The surface this binder covers is mostly helical. A greasy strip of aromatic and aliphatic side chains runs through it, with a good deal of negative charge around the strip and a few arginines toward the edges. It belongs to RNA polymerase sigma 70 from Ligilactobacillus salitolerans, a member of the protein family that directs bacterial RNA polymerase to promoters. Nothing here was measured in the lab: the structures and the binding effects are all computational predictions.

Target sequence: MGLLPELDQKKTAEAVRCFFKKEYPIALRIAGKNYNSLRSPVMDGMPSATIQDKDRDKAIVKHADATLLIDNVKRAVQMVNEFDDTSGQILLKAYADRKSATQIAMDIGYSASRVSQLQQNALCQFADYFEFLTRIDLHVWCSREITG

Starting binder sequence: MEELLKKLDDLARKFLESDPDGDLFEFFREFAKEFKELKKEMKKQGMDDEEEDKFFQRLRRLVRMLFRRFMEEEERRRQ

Computed backbone of the complex, before any changes:
């Protein structure tokens, strides 16, 4: 029995994909980094500050905002990996290496359908960690009257 | 399968009731370490893809509950 709204997993995963397709590359460009930077570890254990509380209009602050966002994306992917190695590999192959689901399926020995489902699960988990780290909410919720 | 879901709920209750002494990443890393042990047992029992997905969905809900608790605590401290 769910009195609270349930997560729309497909639409949430789509919102995360949209973030990786549209927002993330802009941040990489501003910070002077490439897609492969996602594979580099973040050494900071906790975010020390949120850029949302500062002046974000200046170019120097804008660069710091992009760098912090990229680091938090890396941390969110690392958290997905901490819970499940396969899910972490799928995210890195998809967004650092820019591989298709078919290429990923060949790499790790699953069907393309199974990779697609695992990727959807991983993107929803990413949304949870990303919201914690950045306060940016990518979740899409179903209506309260979710019927199967 | 029901035994594994109960173990996951018990794990989450343990962490939900604990006091995260400042390093939230170590807290979740420890939770993830214990979850991986349950995942080994799930693999040993030969669970199919549907059962595995149910297990991950339960994990996601529990992790989100833990994150919401810590976000609320952090917000109270920022005053």
């Amino acid at each position: 029995m769910g009195l609270l709204p349930e997560l729309d997993q497909k639409k949430t995963a789509e919102a995360v994909r949209c973030f990786f397709k549209k927002e993330y590359p802009i941040a990489l460009r501003i910070a002077g980094k490439n897609y492969n930077s996602l594979r580099s570890p973040v050494m900071d254990g906790m975010p020390s500050a949120t850029i949302q509380d500062k002046d974000r209009d200046k170019a120097i602050v804008k660069h710091a905002d992009a760098t912090l966002l990229i680091d938090n994306v890396k941390r969110a992917v690392q958290m997905v990996n901490e819970f499940d190695d396969t899910s972490g590999q799928i995210l890195l192959k998809a967004y650092a290496d820019r591989k298709s689901a078919t290429q990923i399926a060949m790499d790790i020995g699953y069907s393309a359908s199974r990779v697609s489902q695992l990727q959807q699960n991983a993107l929803c988990q990413f949304a949870d960690y990303f919201e914690f780290l950045t306060r940016i909410d990518l979740h899409v919720w179903c209506s309260r009257e979710i019927t199967g | 399968m029901e035994e594994l879901l109960k173990k996951l709920d018990d794990l989450a209750r343990k962490f939900l009731e604990s006091d995260p002494d400042g390093d939230l990443f170590e807290f979740f890393r420890e939770f993830a370490k214990e979850f991986k042990e349950l995942k080994k047992e799930m693999k040993k029992q030969g669970m199919d893809d549907e059962e595995e997905d149910k297990f991950f969905q339960r994990l996601r809900r529990l992790v989100r509950m833990l994150f919401r608790r810590f976000m609320e605590e952090e917000e109270r401290r920022r005053q």

The binder was a 79-residue minibinder that used two of its helices, helix 2 and helix 3. In the starting model, helix 2 laid F25, F28, F31, A32 and F35 along the target's M79, E82 and F83, while R29, K36 and K39 paired with the target's acidic E82, D85 and D84. Helix 3 had three jobs. D49, E52 and D53 faced the target's R114, R60 and R64 reached the target's D128, and F67 and F70 lay against the target's F132. Each mutant below was compared with the parent sequence, meaning the best design up to that point.

The first mutant was F28->W + A32->R, both on helix 2. It was predicted to impair binding, so the parent sequence stayed as it was. F28 had rested on the target's M79. W28 kept that contact and added the target's Y129 and a hydrogen bond to E82. A32 had touched the target's E82 and F83, and R32 held only E82. K36 also lost its hydrogen bond to the E82 backbone, and V63 came away from F83. A likely reason is that a long, charged side chain at 32 suited the greasy F83 poorly.

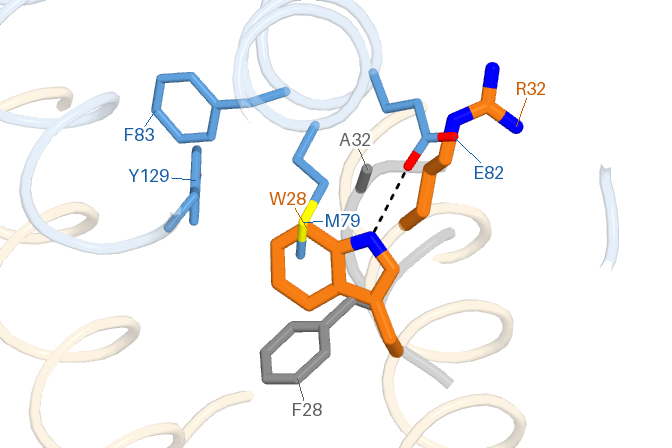
Close-up of F28->W and A32->R, with the old side chains in gray, the new ones in orange and the target's M79, E82, F83 and Y129 in blue. Each close-up shows one of several predicted models, with close polar atoms joined by dashes; the text goes by what most predictions agree on, which may be fewer bonds.

Next came R61->Q + R64->Y on helix 3. This mutant was predicted to improve binding and became the new parent sequence. R61 had paired with the target's E6, and Q61 had no lasting partner. R64 had paired with the target's D128 and E131, hydrogen bonded to H139 and leaned on W141. Y64 gave up the charge pairs but touched L4, D128, E131, H139 and W141, with a hydrogen bond to E131. The broad, partly polar ring probably suited this mixed patch, though the two substitutions were not separated.

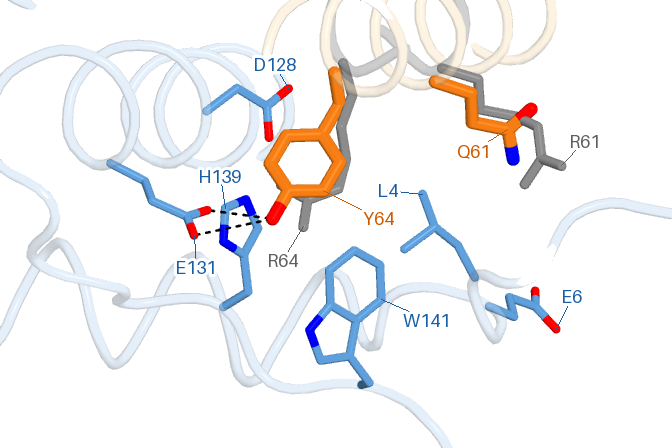
Close-up of R64->Y and R61->Q, with the target's L4, E6, D128, E131, H139 and W141.

D49->I + Y64->W followed, both on helix 3. The pair was expected to reduce affinity, and the parent sequence was kept. D49 had both touched and paired with the target's R114, and I49 kept only the touch. W64 held on to D128 and W141 and picked up P5, but lost L4, E131 and H139. R60 also lost its packing against D128. Isoleucine has no charge to offer an arginine, which may be part of the cost.

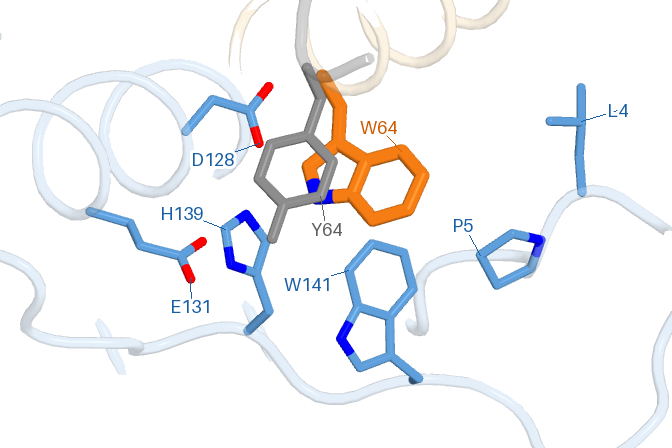
Close-up of Y64->W, with the target's L4, P5, D128, E131, H139 and W141.

F28->I + E52->R + D53->F changed one residue on helix 2 and two on helix 3. Binding was predicted to be strongly impaired, so none of the three was carried forward. I28 still sat on the target's M79 and also reached F83. E52 and D53 had both paired with the target's R114. R52 put a second positive charge beside it, while F53 only grazed Q9 and lost the hydrogen bond to N121. K36 lost its contacts with the E82 backbone and D85 as well. Replacing attraction with repulsion at R114 is the plainest inference.

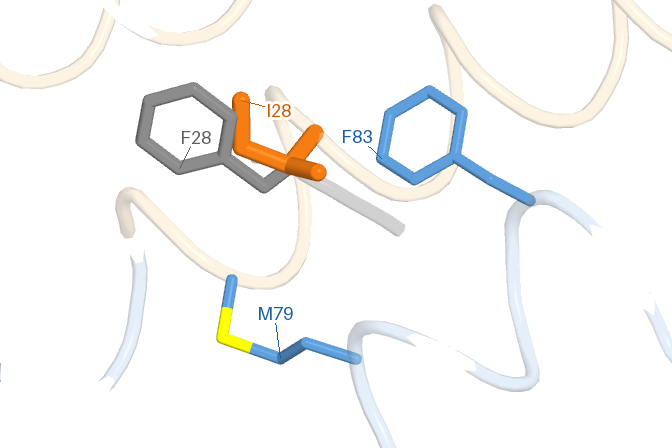
Close-up of F28->I, with the target's M79 and F83.

D49->R + M71->S altered both ends of helix 3's contact surface. It was expected to reduce affinity, and the parent sequence did not change. The new R49 faced the target's R114 with like charge where D49 had paired with it. M71 had covered the target's E131, F132 and R135, and S71 held none of them steadily. E74 lost its salt bridge to R135, while K39 gained a hydrogen bond to the F83 backbone. Charge repulsion at one end and a shortened side chain at the other could each have contributed.

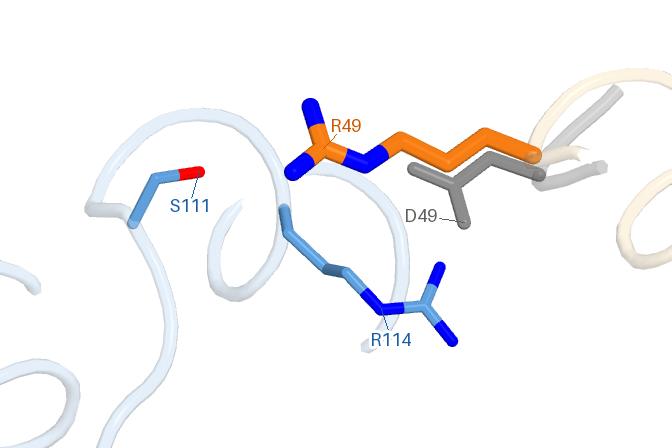
Close-up of D49->R, with the target's S111 and R114.

Then E52->N + R60->L + Y64->H, all on helix 3. This mutant was predicted to impair binding strongly and was dropped. N52 hardly met the target's R114, which E52 had paired with. L60 kept C124 and gained Q125, but lost L7 and the salt bridge to D128. H64 kept L4 and W141 and hydrogen bonded to D128, losing E131 and H139. D53 also lost its hydrogen bond to N121. Two charge pairs vanished at once, which probably mattered, though the share of each substitution is unknown.

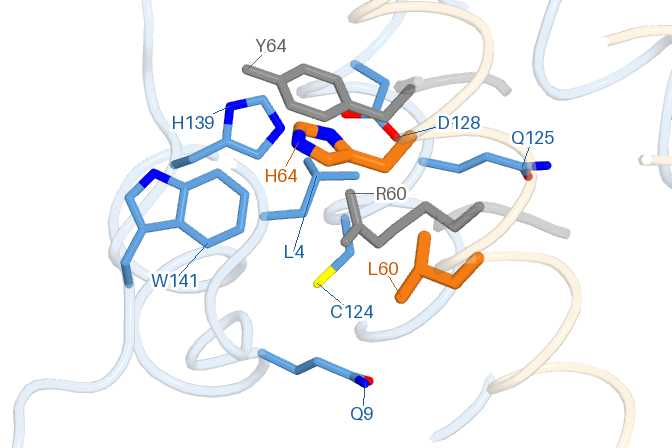
Close-up of R60->L and Y64->H, with the target's L4, Q9, C124, Q125, D128, H139 and W141.

D53->P + F70->Y was the next mutant, again on helix 3. A large loss of affinity was expected, and the parent sequence stood. D53 had paired with the target's R114 and hydrogen bonded to N121, whereas P53 had only a faint contact with Q117. Y70 kept just a trace of F70's contact with F132, and D49 drew away from R114. Proline fits badly inside a helix, so the damage may have gone beyond the lost charge.

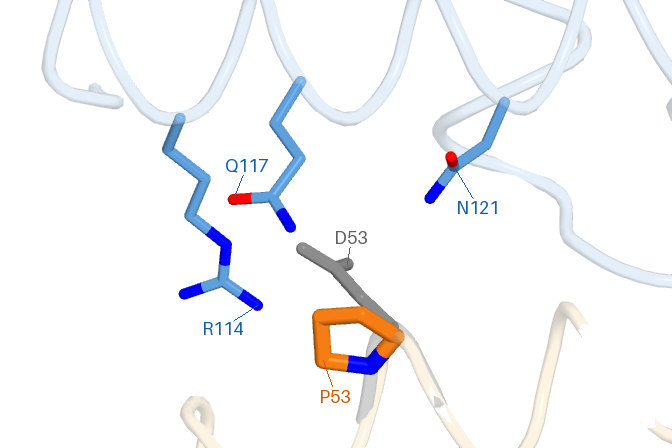
Close-up of D53->P, with the target's R114, Q117 and N121.

A32->I + F67->Q placed one substitution on each helix. The result was predicted to impair binding, and neither was kept. I32 still touched the target's F83 but not E82. Q67 stayed on D128 and F132 and hydrogen bonded to the D128 backbone, but lost Y129. On helix 2, F25 left M79, R29 no longer lay against E82, and K36 lost its hydrogen bond to the E82 backbone. A polar side chain among aromatic neighbors is one plausible cost, and a bulkier residue at 32 is another.

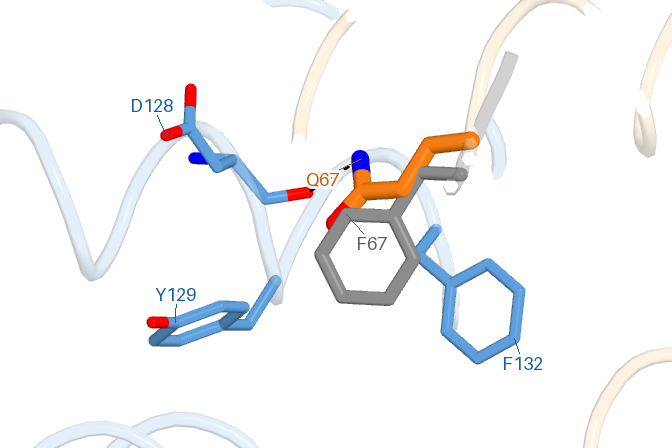
Close-up of F67->Q, with the target's D128, Y129 and F132.

F25->Y + Y64->M also spanned both helices. It was expected to reduce affinity strongly, so the parent sequence remained. Y25 kept the target's M79 and exchanged Q78 for M46. M64 kept only D128 out of the five residues Y64 had covered, and the hydrogen bond to E131 went too. K36 gained contact with F83. Methionine has neither a ring nor a hydroxyl, which may explain the thinner contact at 64, but the part played by Y25 cannot be separated.

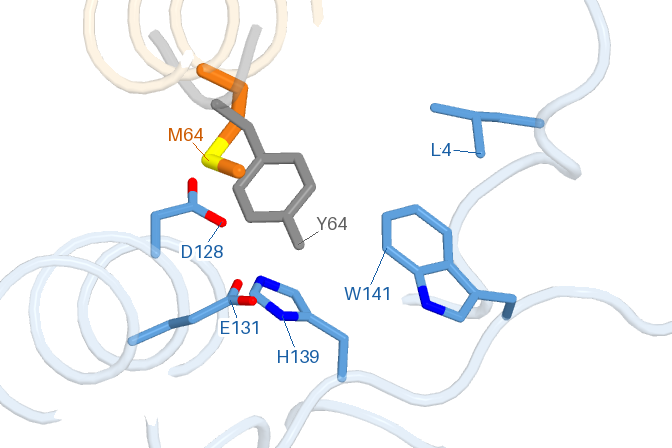
Close-up of Y64->M, with the target's L4, D128, E131, H139 and W141.

Y64->Q + M65->Y + M71->N changed three helix 3 positions. Predicted binding was essentially unchanged, and the parent sequence was retained. Q64 kept D128, through both contact and a hydrogen bond, but lost the rest of Y64's patch. M65 had only brushed the target's L4, and Y65 settled on M1. N71 kept a trace of F132, and E74 lost its salt bridge to R135. Meanwhile K36 gained contact with F83 and D84 and a hydrogen bond to the N81 backbone. Gains and losses may have roughly cancelled.

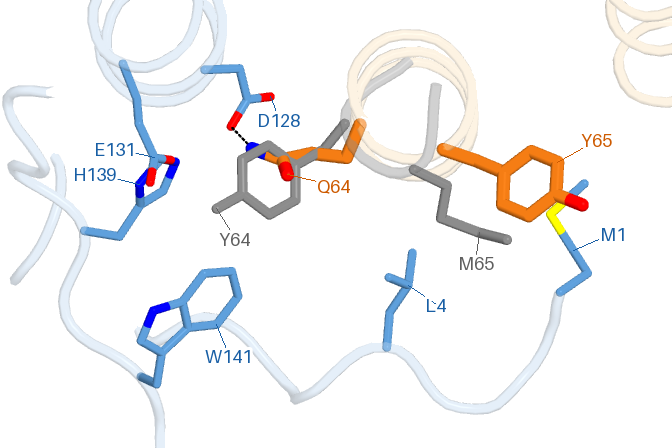
Close-up of Y64->Q and M65->Y, with the target's M1, L4, D128, E131, H139 and W141.

R29->Y + Q57->D took one position from each helix. Affinity was expected to stay about level, so the parent sequence was not replaced. Y29 still lay on the target's E82, without the salt bridge R29 had made. D57 kept Q57's hydrogen bond to Q9. F28 gained Y129, while K36 lost its pairing with D85, V63 lost F83 and F67 lost D128. Both new side chains held their main partner, which fits the small net effect.

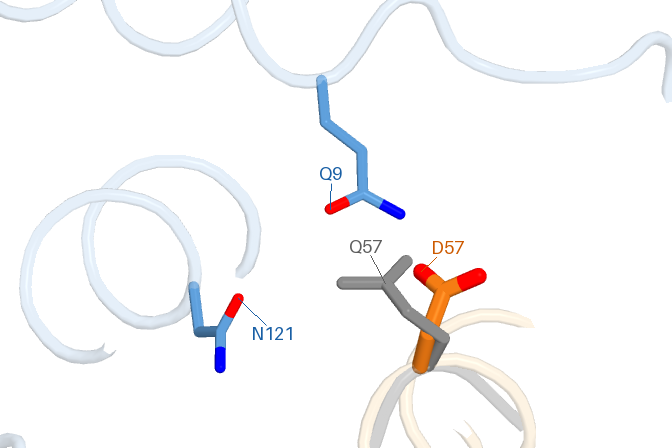
Close-up of Q57->D, with the target's Q9 and N121.

D49->L + R60->A came next on helix 3. Binding was predicted to be strongly impaired, and the parent sequence held. L49 touched the target's R114 but could not pair with it. R60 had covered L7, C124 and D128 and formed a salt bridge with D128, while A60 had only slight contact with C124, Q125 and D128. F25 left M79 and Y64 lost its hydrogen bond to E131, despite new contacts from K39, D53 and V63. Alanine is too short and has no charge to replace what arginine did here, a likely part of the loss.

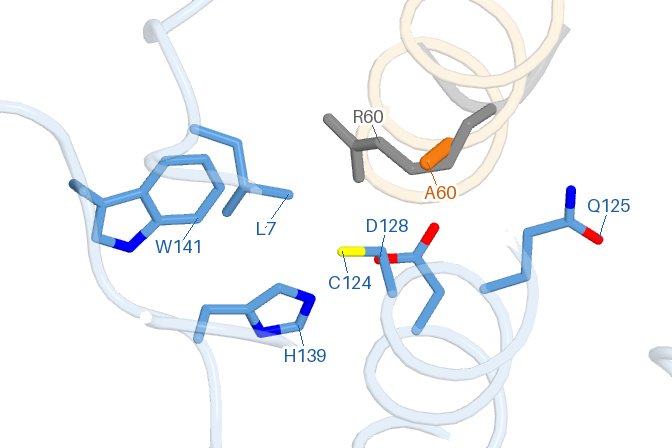
Close-up of R60->A, with the target's L7, C124, Q125, D128, H139 and W141.

K36->F + F67->N reversed the character of one residue on each helix. It was expected to reduce affinity strongly and was not carried forward. F36 lay on the target's F83 and D85, but lost K36's salt bridge to D85 and its hydrogen bond to the E82 backbone. N67 kept F132 and lost D128 and Y129. Q57, V63 and Y64 each lost a contact too, though V63 gained Y129. Removing a positive charge from an acidic stretch probably hurt, as may have the smaller polar side chain at 67.

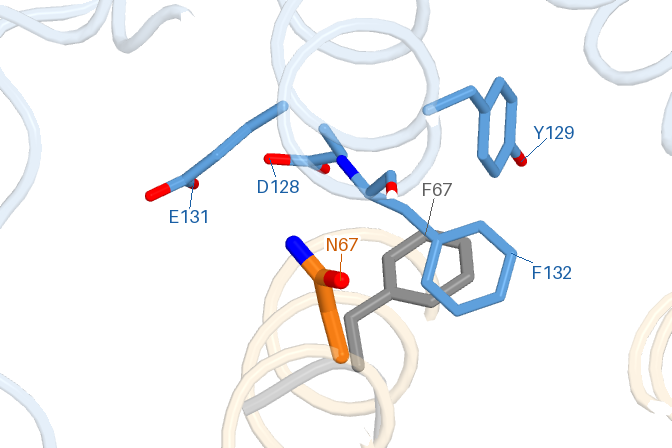
Close-up of F67->N, with the target's D128, Y129, E131 and F132.

F35->Y + Q57->E again paired helix 2 with helix 3. It was predicted to improve binding, and both substitutions entered the parent sequence. Y35 kept F35's contact with the target's F83. E57 lost the hydrogen bond to Q9 and met that residue only lightly. These contacts do not account for the gain, and nothing shows which substitution supplied it.

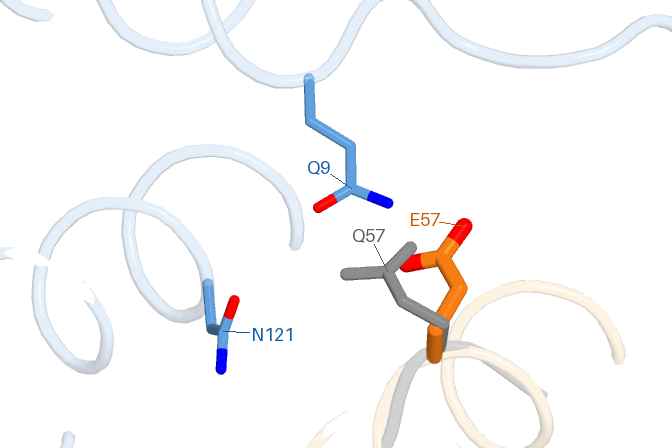
Close-up of Q57->E, with the target's Q9 and N121.

The following mutant was Y35->K + E52->H + D53->Q. It was expected to reduce affinity, leaving the parent sequence in place. K35 stayed on the target's F83, with a hydrogen bond to its backbone, and paired with D84. H52 found no steady partner, and Q53 hydrogen bonded to Q9, Q117 and N121. Even so, both salt bridges to R114 were gone and D49 had moved off it. F25 and F28 gained contacts, while A32 and K36 lost theirs with E82. The missing negative charge near R114 is a reasonable suspect.

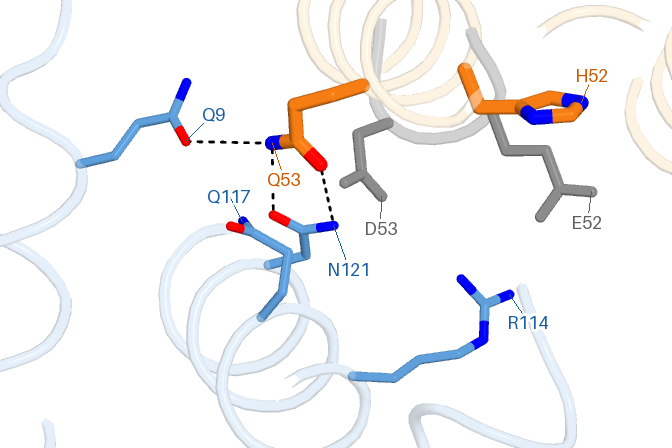
Close-up of D53->Q and E52->H, with the target's Q9, R114, Q117 and N121.

D49->H + F67->L + R68->K spread three substitutions along helix 3. The mutant was predicted to improve binding, and all three joined the parent sequence. H49 replaced D49's salt bridge with a hydrogen bond to the target's R114 and stayed in contact with it. L67 gave up M79 but held D128, Y129 and F132. R68 had only brushed L4, while K68 paired with E131. V63 also gained Y129. The new charge pair at 68 may have helped, but the three were never tested apart.

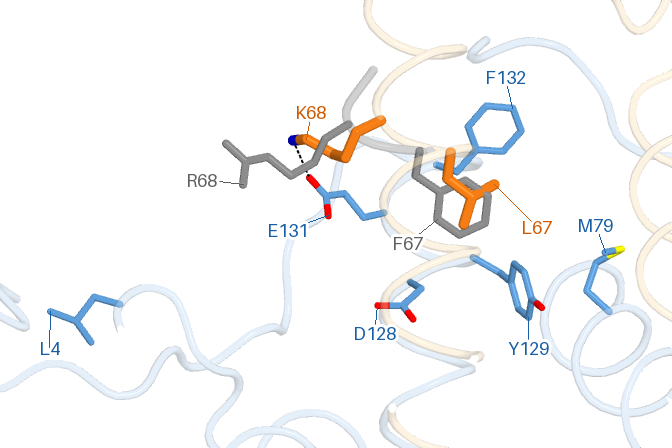
Close-up of F67->L and R68->K, with the target's L4, M79, D128, Y129, E131 and F132.

F31->L + E73->A had one substitution on each helix. It was predicted to impair binding strongly, and the parent sequence was unchanged. L31 actually sat more firmly on the target's F83 than F31 had, and position 73 had no steady contact before or after. E57 gained contact with Q9, while K36 lost F83 and V63 lost Y129. Those two losses seem small for so large a drop, so the contacts leave it largely unexplained.

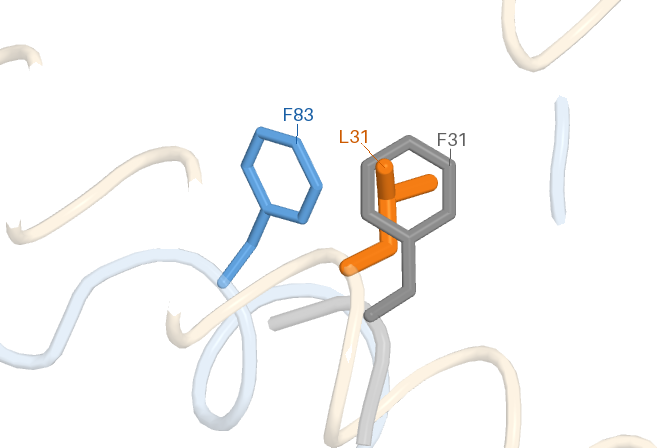
Close-up of F31->L, with the target's F83.

A32->R + F56->K + L62->I was the next combination. It was expected to reduce affinity, and the parent sequence stayed. R32 kept the target's E82 and F83 and added a hydrogen bond to the E82 backbone. K56 paired with D84 and kept N121, but lost Q125. I62 barely reached M1. F28 lost M79, R29 lost its salt bridge to E82, and K36 lost its hydrogen bond to the E82 backbone. With two extra positive charges on the binder, R32 may have competed with its neighbors for E82.

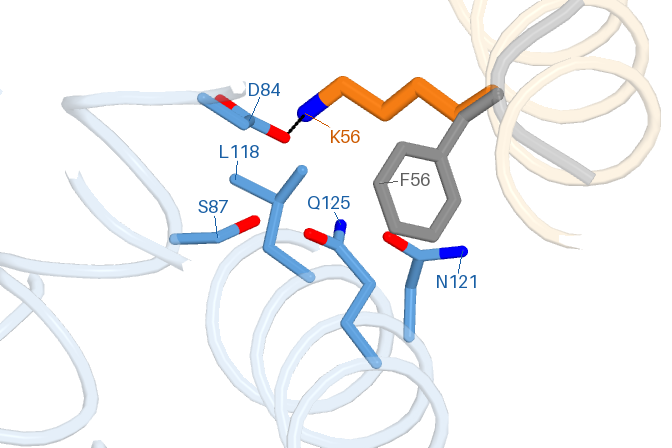
Close-up of F56->K, with the target's D84, S87, L118, N121 and Q125.

S18->A + F28->W combined a loop position with helix 2. Binding was predicted to be strongly impaired, and neither substitution was kept. Position 18 had no steady contact with the target in either form. W28 kept M79 and F83 and added E82 and Y129, with a hydrogen bond to Y129. Around it, K36 lost F83, and V63 lost both F83 and Y129. The larger ring may have cost its neighbors more than it gained, but S18->A was never tested alone.

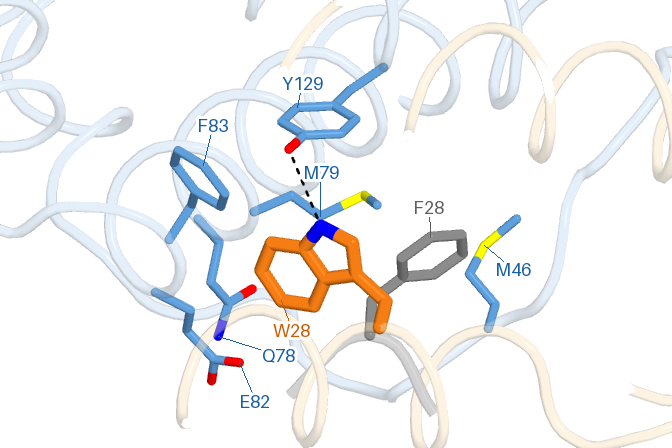
Close-up of F28->W, with the target's M46, Q78, M79, E82, F83 and Y129.

The overall best was therefore the mutant that brought in H49, L67 and K68, on top of Q61, Y64, Y35 and E57. Its binding was predicted to be strongly improved over the starting design, with a confidently modelled interface.

Final binder sequence: MEELLKKLDDLARKFLESDPDGDLFEFFREFAKEYKELKKEMKKQGMDHEEEDKFFERLRQLVYMLLKRFMEEEERRRQ

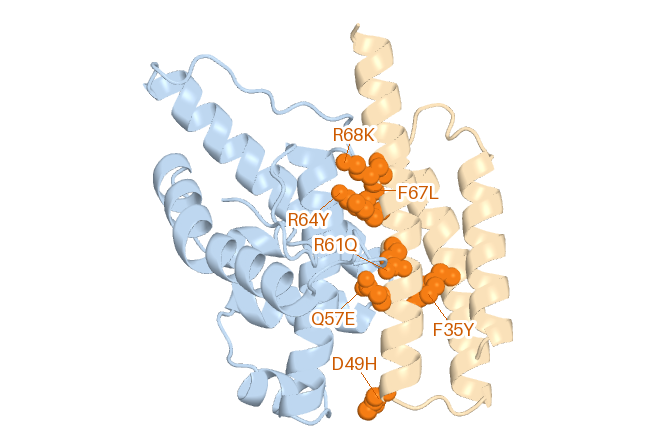
The whole final complex, with the target in pale blue, the binder in pale orange and the side chains that differ from the start as orange spheres.

For this target, the predictions favored a greasy center with matched charges around it. Along the target's M79 and F83, they favored phenylalanine at binder positions 25, 28 and 31 and a small alanine at 32. Every replacement tried at those four positions came in a mutant that scored worse, including tryptophan at 28, which made more contacts of its own. Position 35 accepted tyrosine in an improved mutant, but lysine there came with a loss.

Around the target's R114, the predictions favored keeping acids at 52 and 53. Arginine, asparagine and histidine at 52 all came with losses, as did phenylalanine, proline and glutamine at 53. Position 49 was more flexible: histidine was part of an improvement, while isoleucine, leucine and arginine were not. Facing the target's acidic residues, R60 and K36 looked worth keeping, since neither leucine nor alanine at 60, nor phenylalanine at 36, came through without a large loss. K68, opposite the target's E131, arrived in an improved mutant.

Near the target's Y129 and F132, position 67 favored a greasy side chain, with leucine in an improvement and glutamine and asparagine in losses. Tyrosine at 64 suited the patch around the target's E131 and W141, yet glutamine there broke even alongside two other substitutions, so it was not strictly essential. Positions 29 and 57 also tolerated change.

What to avoid, then, is positive charge beside the target's R114, polar or oversized side chains against its greasy strip, and loss of the lysine and arginine that meet its acids. Nearly all of this rests on substitutions made together, so each single-position lesson is a lead to test alone.